# Fitting a helical minibinder to a DUF3081 protein

The site on this DUF3081 domain-containing protein from Gammaproteobacteria poses a problem of mixed chemistry. Leucine and phenylalanine side chains lie among polar and charged ones, next to a loop that presents both aromatic rings and backbone groups. A binder has to cover the nonpolar patches without stranding the polar atoms between them. Nothing here has been made or assayed, so all structures and binding effects are computed predictions.

Target sequence: MALHKYLSIFNRVIEHGERRNDKYHSHGLTAWHDFEGYTCFIGYRELTMTIYFHNKYTYDTPDRQTLTEFETLIDQLTNDKAFHG

Starting binder, 92 residues: SAEDMAEIEAILEEIEEIMEKYKKQPGEPELNKMIDKLNELIKDIEEIIAMQDEEDEELLNLAYYALVYAKYLRRKARDLREELRRRKKGGQ

The predicted pose of the binder on its target:
């Protein structure tokens, strides 16, 4: 899945999500930045996706089913016009 | 397009310059100018994204990263401006 789809969803969660402890929550996703703002994080259950500059990212989950659910959710939200408004 | 890519790269340089000014603890007048500039840059990035009829993944990846970064800095600038306003009102 193309990185810009994750960044688009990240933005929507930040802008329209519920803010709690410097993190933003929406549609089962959590979004936040590191202190300097260069690194973006997306959380889904036990999975954390870390997005760096230079089109690099990593996943932190031991569970393939959770990753598949995350990818499906991101794809669904990317194509959901109501979510993008 | 190569022109759109160059524009996004130039915008990223401007955002980085604003970040460096933010780190120097600007006052409210400078924060207002920074927020106005960031609003312009965000609009420019959004226009580039909206004009993409094709999946130019490289351009979109960079444009969305620039957008995320510009919006983060705008939030930080707005937060600092509100903190400065509270300090004036609180008299502390």
């Amino acid at each position: 899945m193309a990185l810009h789809k994750y960044l688009s969803i990240f933005n929507r969660v930040i802008e329209h999500g519920e803010r709690r402890n410097d993190k933003y929550h929406s549609h089962g996703l959590t979004a936040w930045h590191d202190f300097e703002g260069y690194t973006c994080f997306i959380g889904y259950r036990e999975l954390t996706m870390t997005i760096y500059f230079h089109n690099k990212y990593t996943y932190d989950t031991p569970d393939r089913q959770t990753l598949t659910e995350f990818e499906t959710l991101i794809d669904q939200l990317t194509n959901d016009k109501a979510f993008h408004g | 397009s190569a022109e759109d890519m160059a524009e996004i790269e130039a915008i990223l340089e401007e955002i980085e310059e604003i970040m460096e000014k933010y780190k120097k603890q600007p006052g409210e007048p400078e924060l207002n100018k920074m927020i106005d500039k960031l609003n312009e840059l965000i609009k420019d990035i959004e226009e580039i994204i909206a004009m993409q009829d094709e999946e130019d993944e490289e351009l979109l990846n960079l444009a969305y990263y620039a957008l995320v970064y510009a919006k983060y800095l705008r939030r930080k600038a707005r937060d600092l401006r509100e903190e400065l306003r509270r300090r004036k009102k609180g008299g502390q």

The starting design, our first lead, meets the target mainly through its third helix. Binder Leu60, Asn61 and Tyr64 gather around target His4, Val68 rests on target Leu7 and Phe10, and Lys71 forms a salt bridge with target Glu15. Binder Tyr65, Tyr69 and Tyr72 face the target loop running from Asp34 to Tyr38.

## Round 1: R75Y

For the R75Y variant, predicted affinity for the target falls relative to the starting design. Binder Arg75, on helix 3, only grazes target Ile14, Tyr24 and His33, and the tyrosine makes equally tenuous contact with target Arg19 and Tyr24. The rigid ring may be a poorer fit for this edge than a flexible, charged chain, though such faint contacts cannot settle the cause. Arg75 stays.

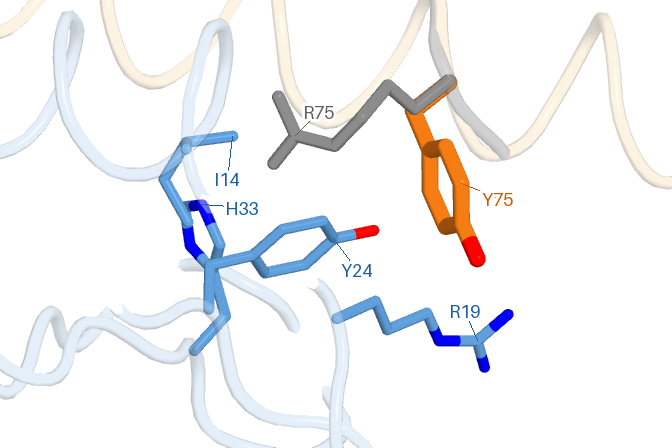
R75Y near target Ile14, Arg19, Tyr24 and His33, with the old side chain in gray, the new one in orange and target residues in blue. Here and below, any dashes link polar atoms that lie close in one sampled model; the text counts only contacts that most of the models share.

## Round 2: Y69L

It would seem that Y69L leaves predicted affinity higher. Binder Tyr69, on helix 3, both packs against target Tyr38 and hydrogen-bonds to it. Leucine keeps only the packing, and binder Met19 now also settles against that ring. The hydrogen bond from binder Tyr72 to the backbone of target Phe35 drops out as well.

The improvement despite those losses suggests that close nonpolar contact with target Tyr38 is worth more here than a polar link, with the smaller leucine perhaps making room for the methionine. This variant becomes the current lead.

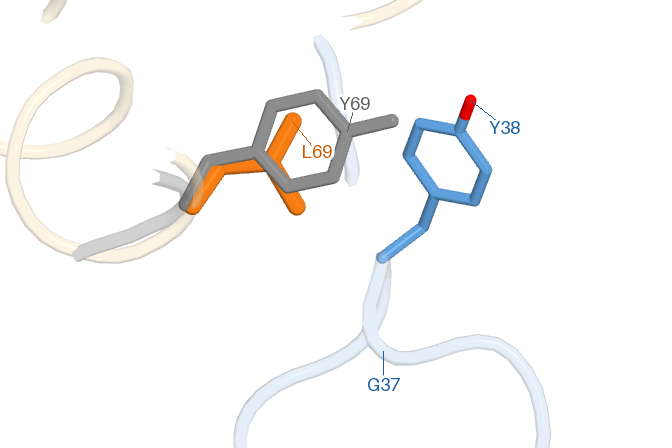
Y69L beside target Gly37 and Tyr38.

## Round 3: Y72I

The Y72I substitution severely compromises predicted affinity. Binder Tyr72, a turn further along helix 3, lies against target His33, Glu36 and Gly37. Isoleucine keeps His33 but exchanges the other partners for target Phe10 and Phe35. Binder Met19 and Leu73 also pick up Phe35, and binder Arg75 hydrogen-bonds to the backbone of target Ile14.

These new contacts do not compensate. My inference is that a short, branched side chain cannot replace a flat ring lying along the loop at Glu36 and Gly37. The lead keeps Tyr72.

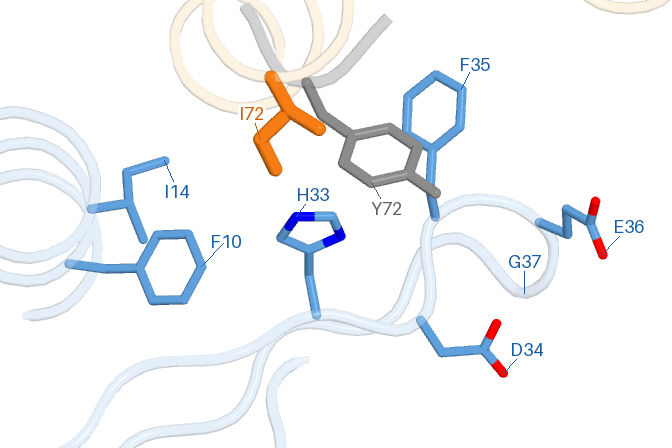
Y72I among target Phe10, Ile14 and the stretch from His33 to Gly37.

## Round 4: Y72S

For the Y72S variant, computed affinity falls far below that of the current lead. Of the tyrosine's partners, serine retains only target His33. Binder Met19, Leu73 and Arg75 gain the same contacts as with isoleucine, while binder Glu57 leaves target Ala2 and binder Leu69 leaves target Tyr38. A hydroxyl on a short stem is apparently no substitute for the ring's reach and surface, and the substitution is dropped.

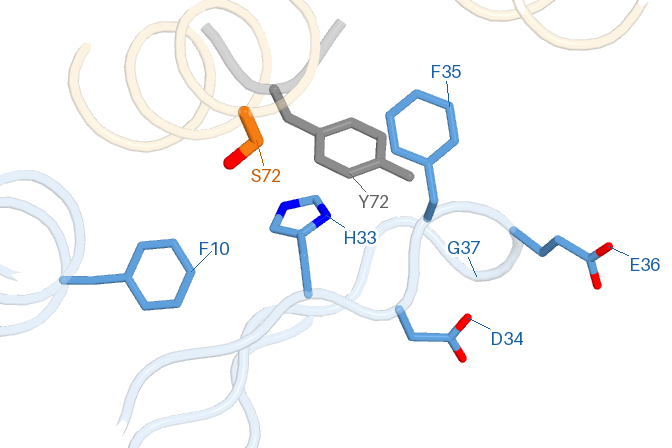
Y72S with target Phe10 and the stretch from His33 to Gly37.

## Round 5: M34Q and D44E

Together, M34Q and D44E would seem to leave predicted affinity higher. Both positions lie on binder helix 2, and neither holds a lasting contact with the target before or after, so the interface does not explain the gain. Glutamine is more polar than methionine, and glutamate generally suits a helix better than aspartate, which might help the binder's own fold. Neither substitution can be credited separately, and both enter the current lead.

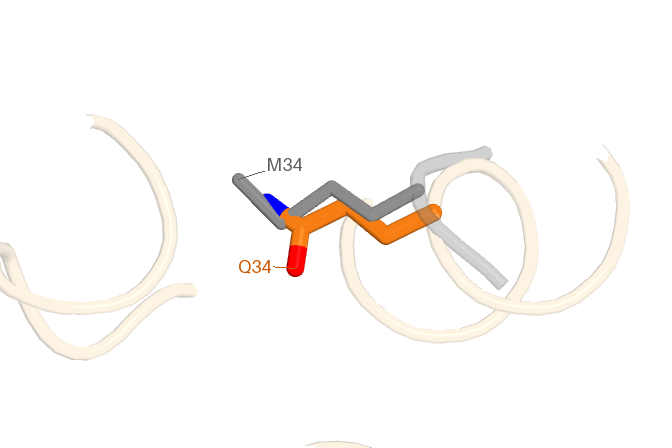
M34Q, with no target residue close enough to be drawn.

## Round 6: K33E

The K33E substitution has essentially no effect on modelled affinity. It reverses a charge on binder helix 2, but neither lysine nor glutamate engages the target there. The lead retains Lys33.

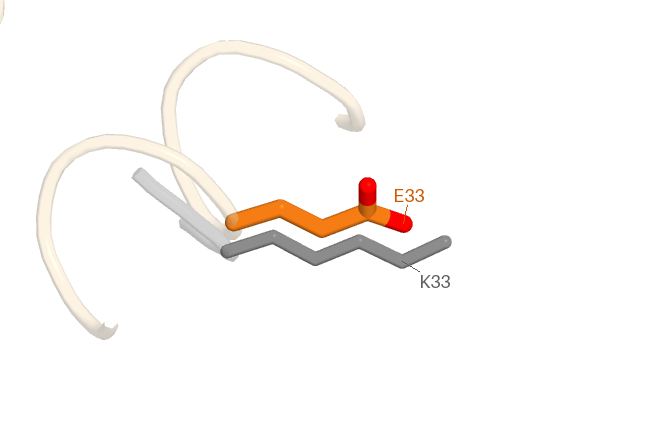
K33E, with no target residue near enough to show.

## Round 7: M51R

For the M51R variant, predicted affinity stays level with the current lead. Binder position 51, also on helix 2, gains a positive charge, yet the arginine finds no steady partner on the target, any more than the methionine does. Met51 remains.

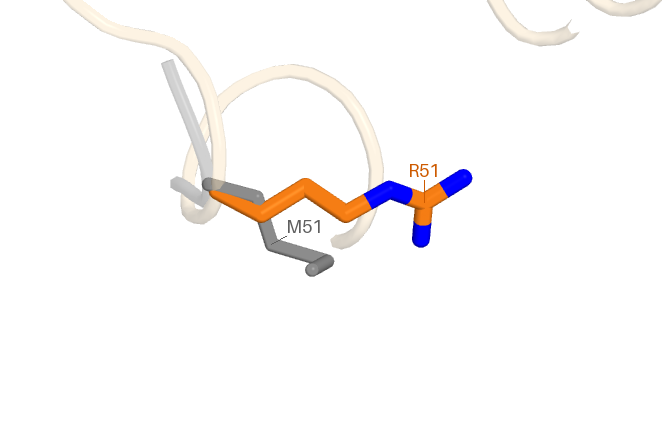
M51R, with no target residue in drawing range.

## Round 8: E16Q and Y72T

It would seem that E16Q with Y72T leaves computed affinity much lower. On binder helix 1, Glu16 packs against target Tyr38, which the neutral glutamine merely brushes. At binder position 72, threonine touches target His33 and Phe35 but gives up Glu36 and Gly37. Binder Met19, Leu73 and Lys76 gain contact with target Phe35, while binder Val68 loses target Leu7 and binder Arg75 loses target Ile14.

The pattern resembles the isoleucine and serine variants, making the missing ring the likely culprit, although a contribution from E16Q cannot be excluded. Neither substitution is kept.

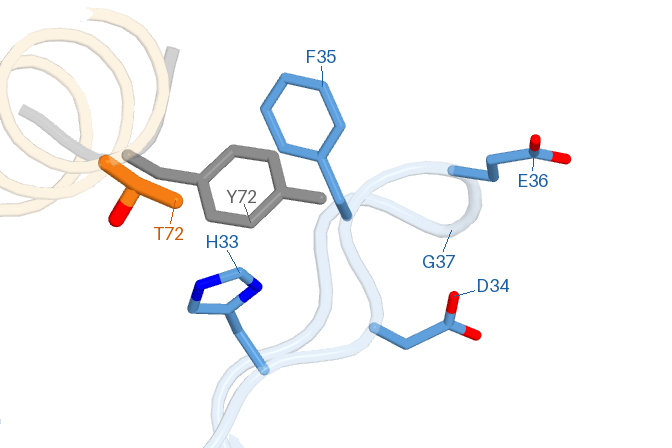
Y72T beside target His33, Asp34, Phe35, Glu36 and Gly37.

## Round 9: L69G

The L69G substitution sharply weakens predicted binding. Binder Leu69 packs on target Tyr38, whereas glycine has no side chain to offer, and binder Tyr72 also loses touch with target Glu36. Glycine probably leaves a gap and may loosen helix 3 too. Taken with round 2, this suggests that the position needs enough nonpolar bulk to meet the target's ring, and that smaller is not simply better. Leu69 stays.

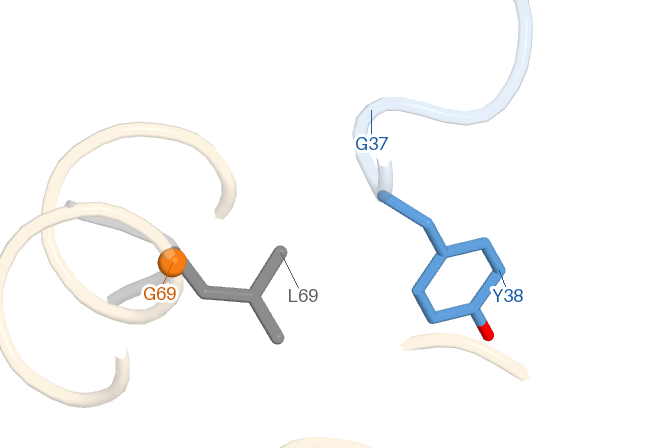
L69G next to target Gly37 and Tyr38.

## Round 10: Y64F

For the Y64F variant, modelled affinity is about that of the current lead. Binder Tyr64, on helix 3, lies across target His4, Leu7 and Ser8, and phenylalanine covers the same residues. The ring appears to do the work, with little help from the hydroxyl. The lead is unchanged.

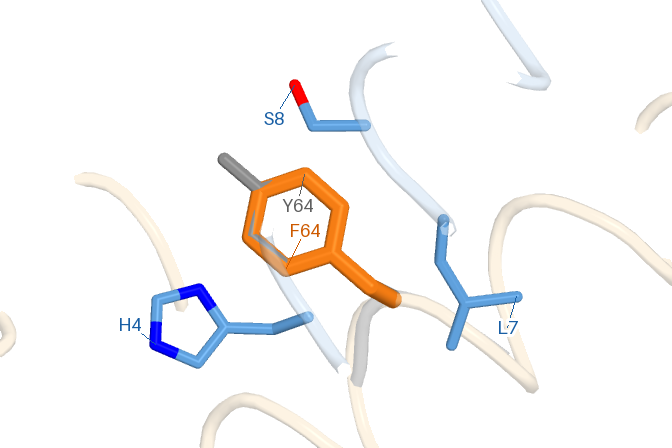
Y64F against target His4, Leu7 and Ser8.

## Round 11: Y64W

It would seem that Y64W leaves predicted affinity higher. Tryptophan preserves the tyrosine's contacts with target His4, Leu7 and Ser8 and extends to Asn11, on the next turn of the target helix. Binder Val68 loses target Leu7 and binder Arg75 loses target Ile14, but the balance is favorable.

Since removing the hydroxyl makes little difference and enlarging the ring helps, broader coverage of the target helix is the likeliest explanation. Trp64 joins the current lead.

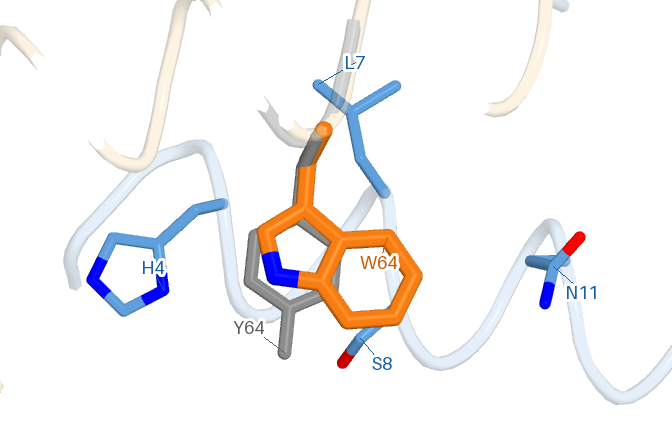
Y64W against target His4, Leu7, Ser8 and Asn11.

## Round 12: K33E

The K33E substitution, now on the Trp64 background, again leaves computed affinity about the same. Binder position 33 has no persistent target contact with either charge, and the lysine is retained.

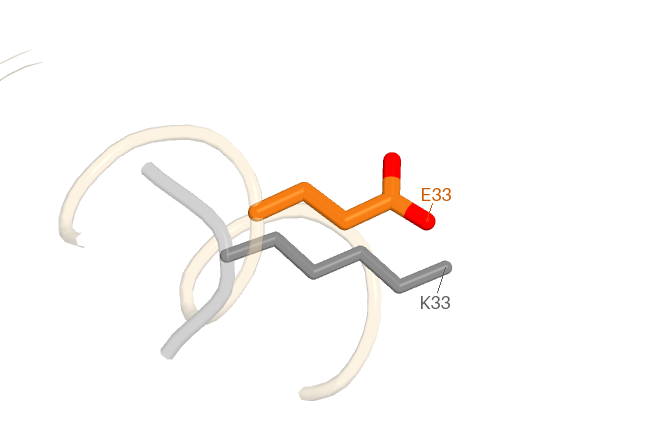
K33E, with no target residue close enough to appear.

## Round 13: G27V

For the G27V variant, predicted affinity stays level. Valine restricts the backbone more than glycine does, but this binder loop position engages the target with neither residue. The lead keeps Gly27.

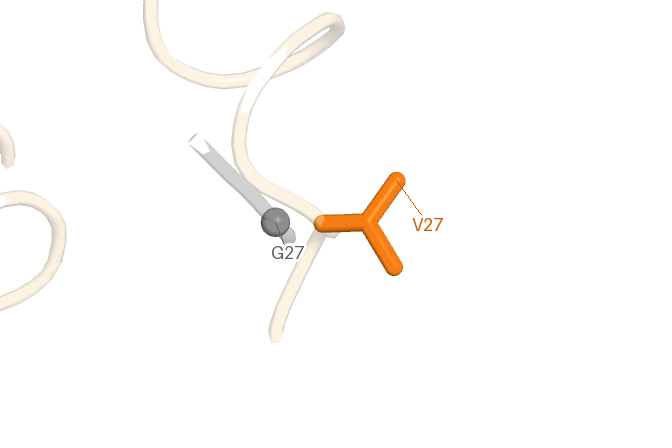
G27V, with no target residue near enough to be drawn.

## Round 14: E55D

E55D would seem to leave modelled affinity where it was. The substitution shortens an acidic side chain in the binder loop before helix 3, and neither version holds on to the target. Binder Arg75 regains its packing on target Ile14 with no evident benefit, hinting that this contact is marginal. Glu55 stays.

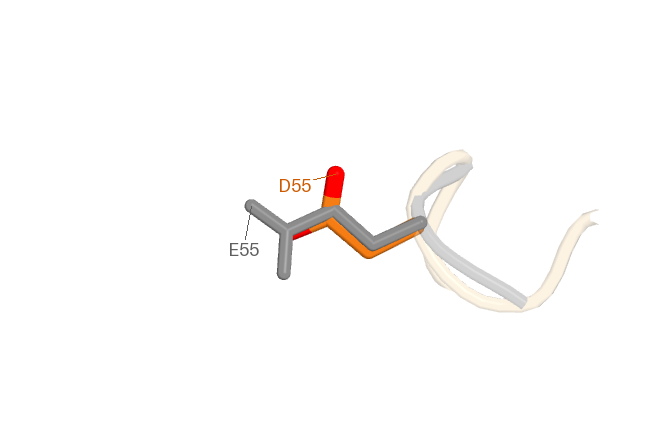
E55D, with no target residue in drawing range.

## Round 15: A2P

The A2P substitution spares predicted affinity. Binder Ala2 sits at the very start of helix 1, where proline is usually tolerated, and neither residue makes steady contact with the target. The substitution is not adopted.

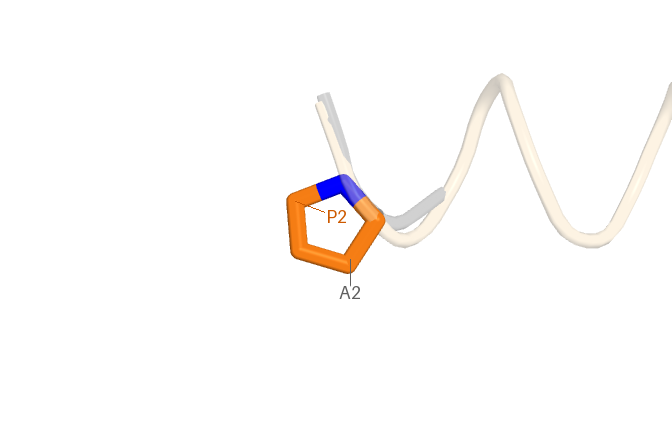
A2P, with no target residue close enough to show.

## Round 16: Q52G

For the Q52G variant, computed affinity matches the current lead fairly closely. Glycine adds flexibility to the binder loop after helix 2, but Gln52 has no stable target contact to lose, and the glycine gains none. The glutamine remains.

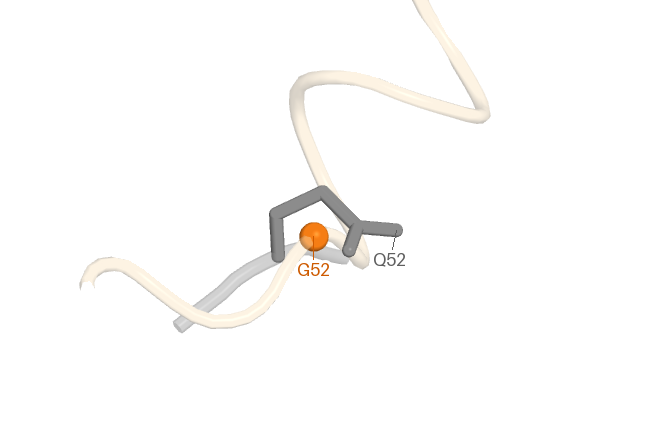
Q52G, with no target residue near enough to appear.

## Round 17: K33E and D53G

It would seem that K33E with D53G leaves predicted affinity much as it was. The pair reverses the charge at binder position 33 on helix 2 and removes one from binder position 53 in the following loop. Neither position engages the target before or after, and neither substitution is carried forward.

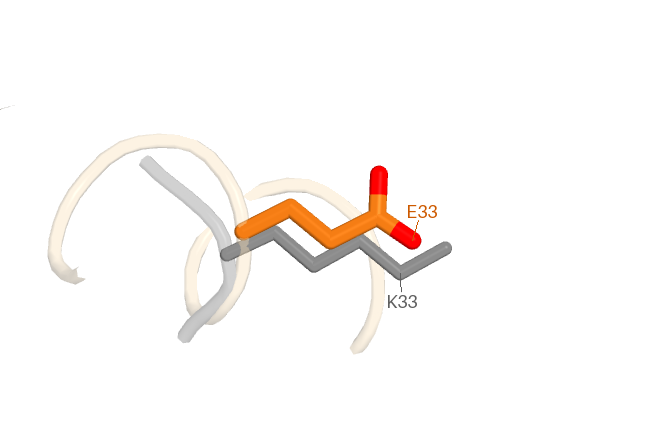
K33E, with no target residue close enough to be drawn.

## The resulting design

The best design overall is the lead from round 11, carrying M34Q, D44E, Y64W and Y69L. It is predicted to bind far better than the starting design, and its interface is modelled with confidence.

Final sequence: SAEDMAEIEAILEEIEEIMEKYKKQPGEPELNKQIDKLNELIKEIEEIIAMQDEEDEELLNLAWYALVLAKYLRRKARDLREELRRRKKGGQ

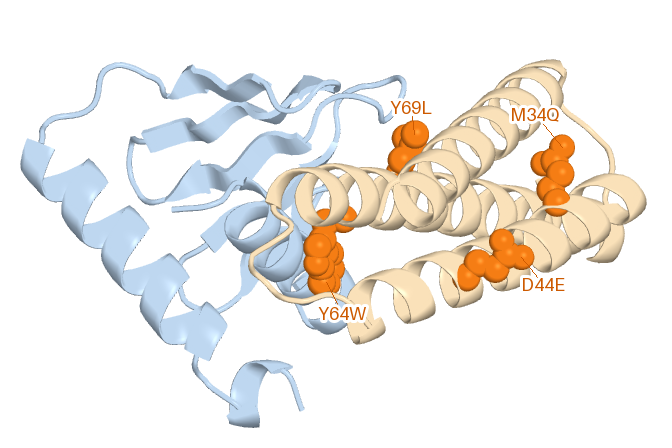
The whole final complex, with the target in pale blue, the binder in pale orange and side chains that differ from the start as orange spheres.

## What this target wants from a binder

The predictions favor a helix that presents well-fitted nonpolar and aromatic side chains to both the target's first helix and its loop. Binder position 64 does best with a broad ring, tryptophan spanning target His4 to Asn11. Position 69 favors a medium-sized hydrophobe against target Tyr38, with leucine ahead of tyrosine and glycine far behind leucine. Position 72 favors tyrosine, which lies along target His33, Glu36 and Gly37 and, in the final model, again hydrogen-bonds to the backbone of target Phe35. No other aromatic is tried there.

Several supporting contacts are never varied alone, so their individual worth is unknown. Binder Asn61 and Tyr65 hydrogen-bond to the backbones of target His4 and Tyr38 respectively, binder Val68 packs on target Phe10 and Asn11, and binder Lys71 pairs with target Glu15. From helix 1, binder Leu12 meets target Phe53, while Glu16 and Met19 flank target Tyr38.

The modelling argues against short side chains at binder position 72, even when they bring new contacts with target Phe35, and against glycine at 69 or tyrosine at 75. Substitutions away from the interface are mostly neutral in these predictions, apart from the unexplained gain from M34Q and D44E together.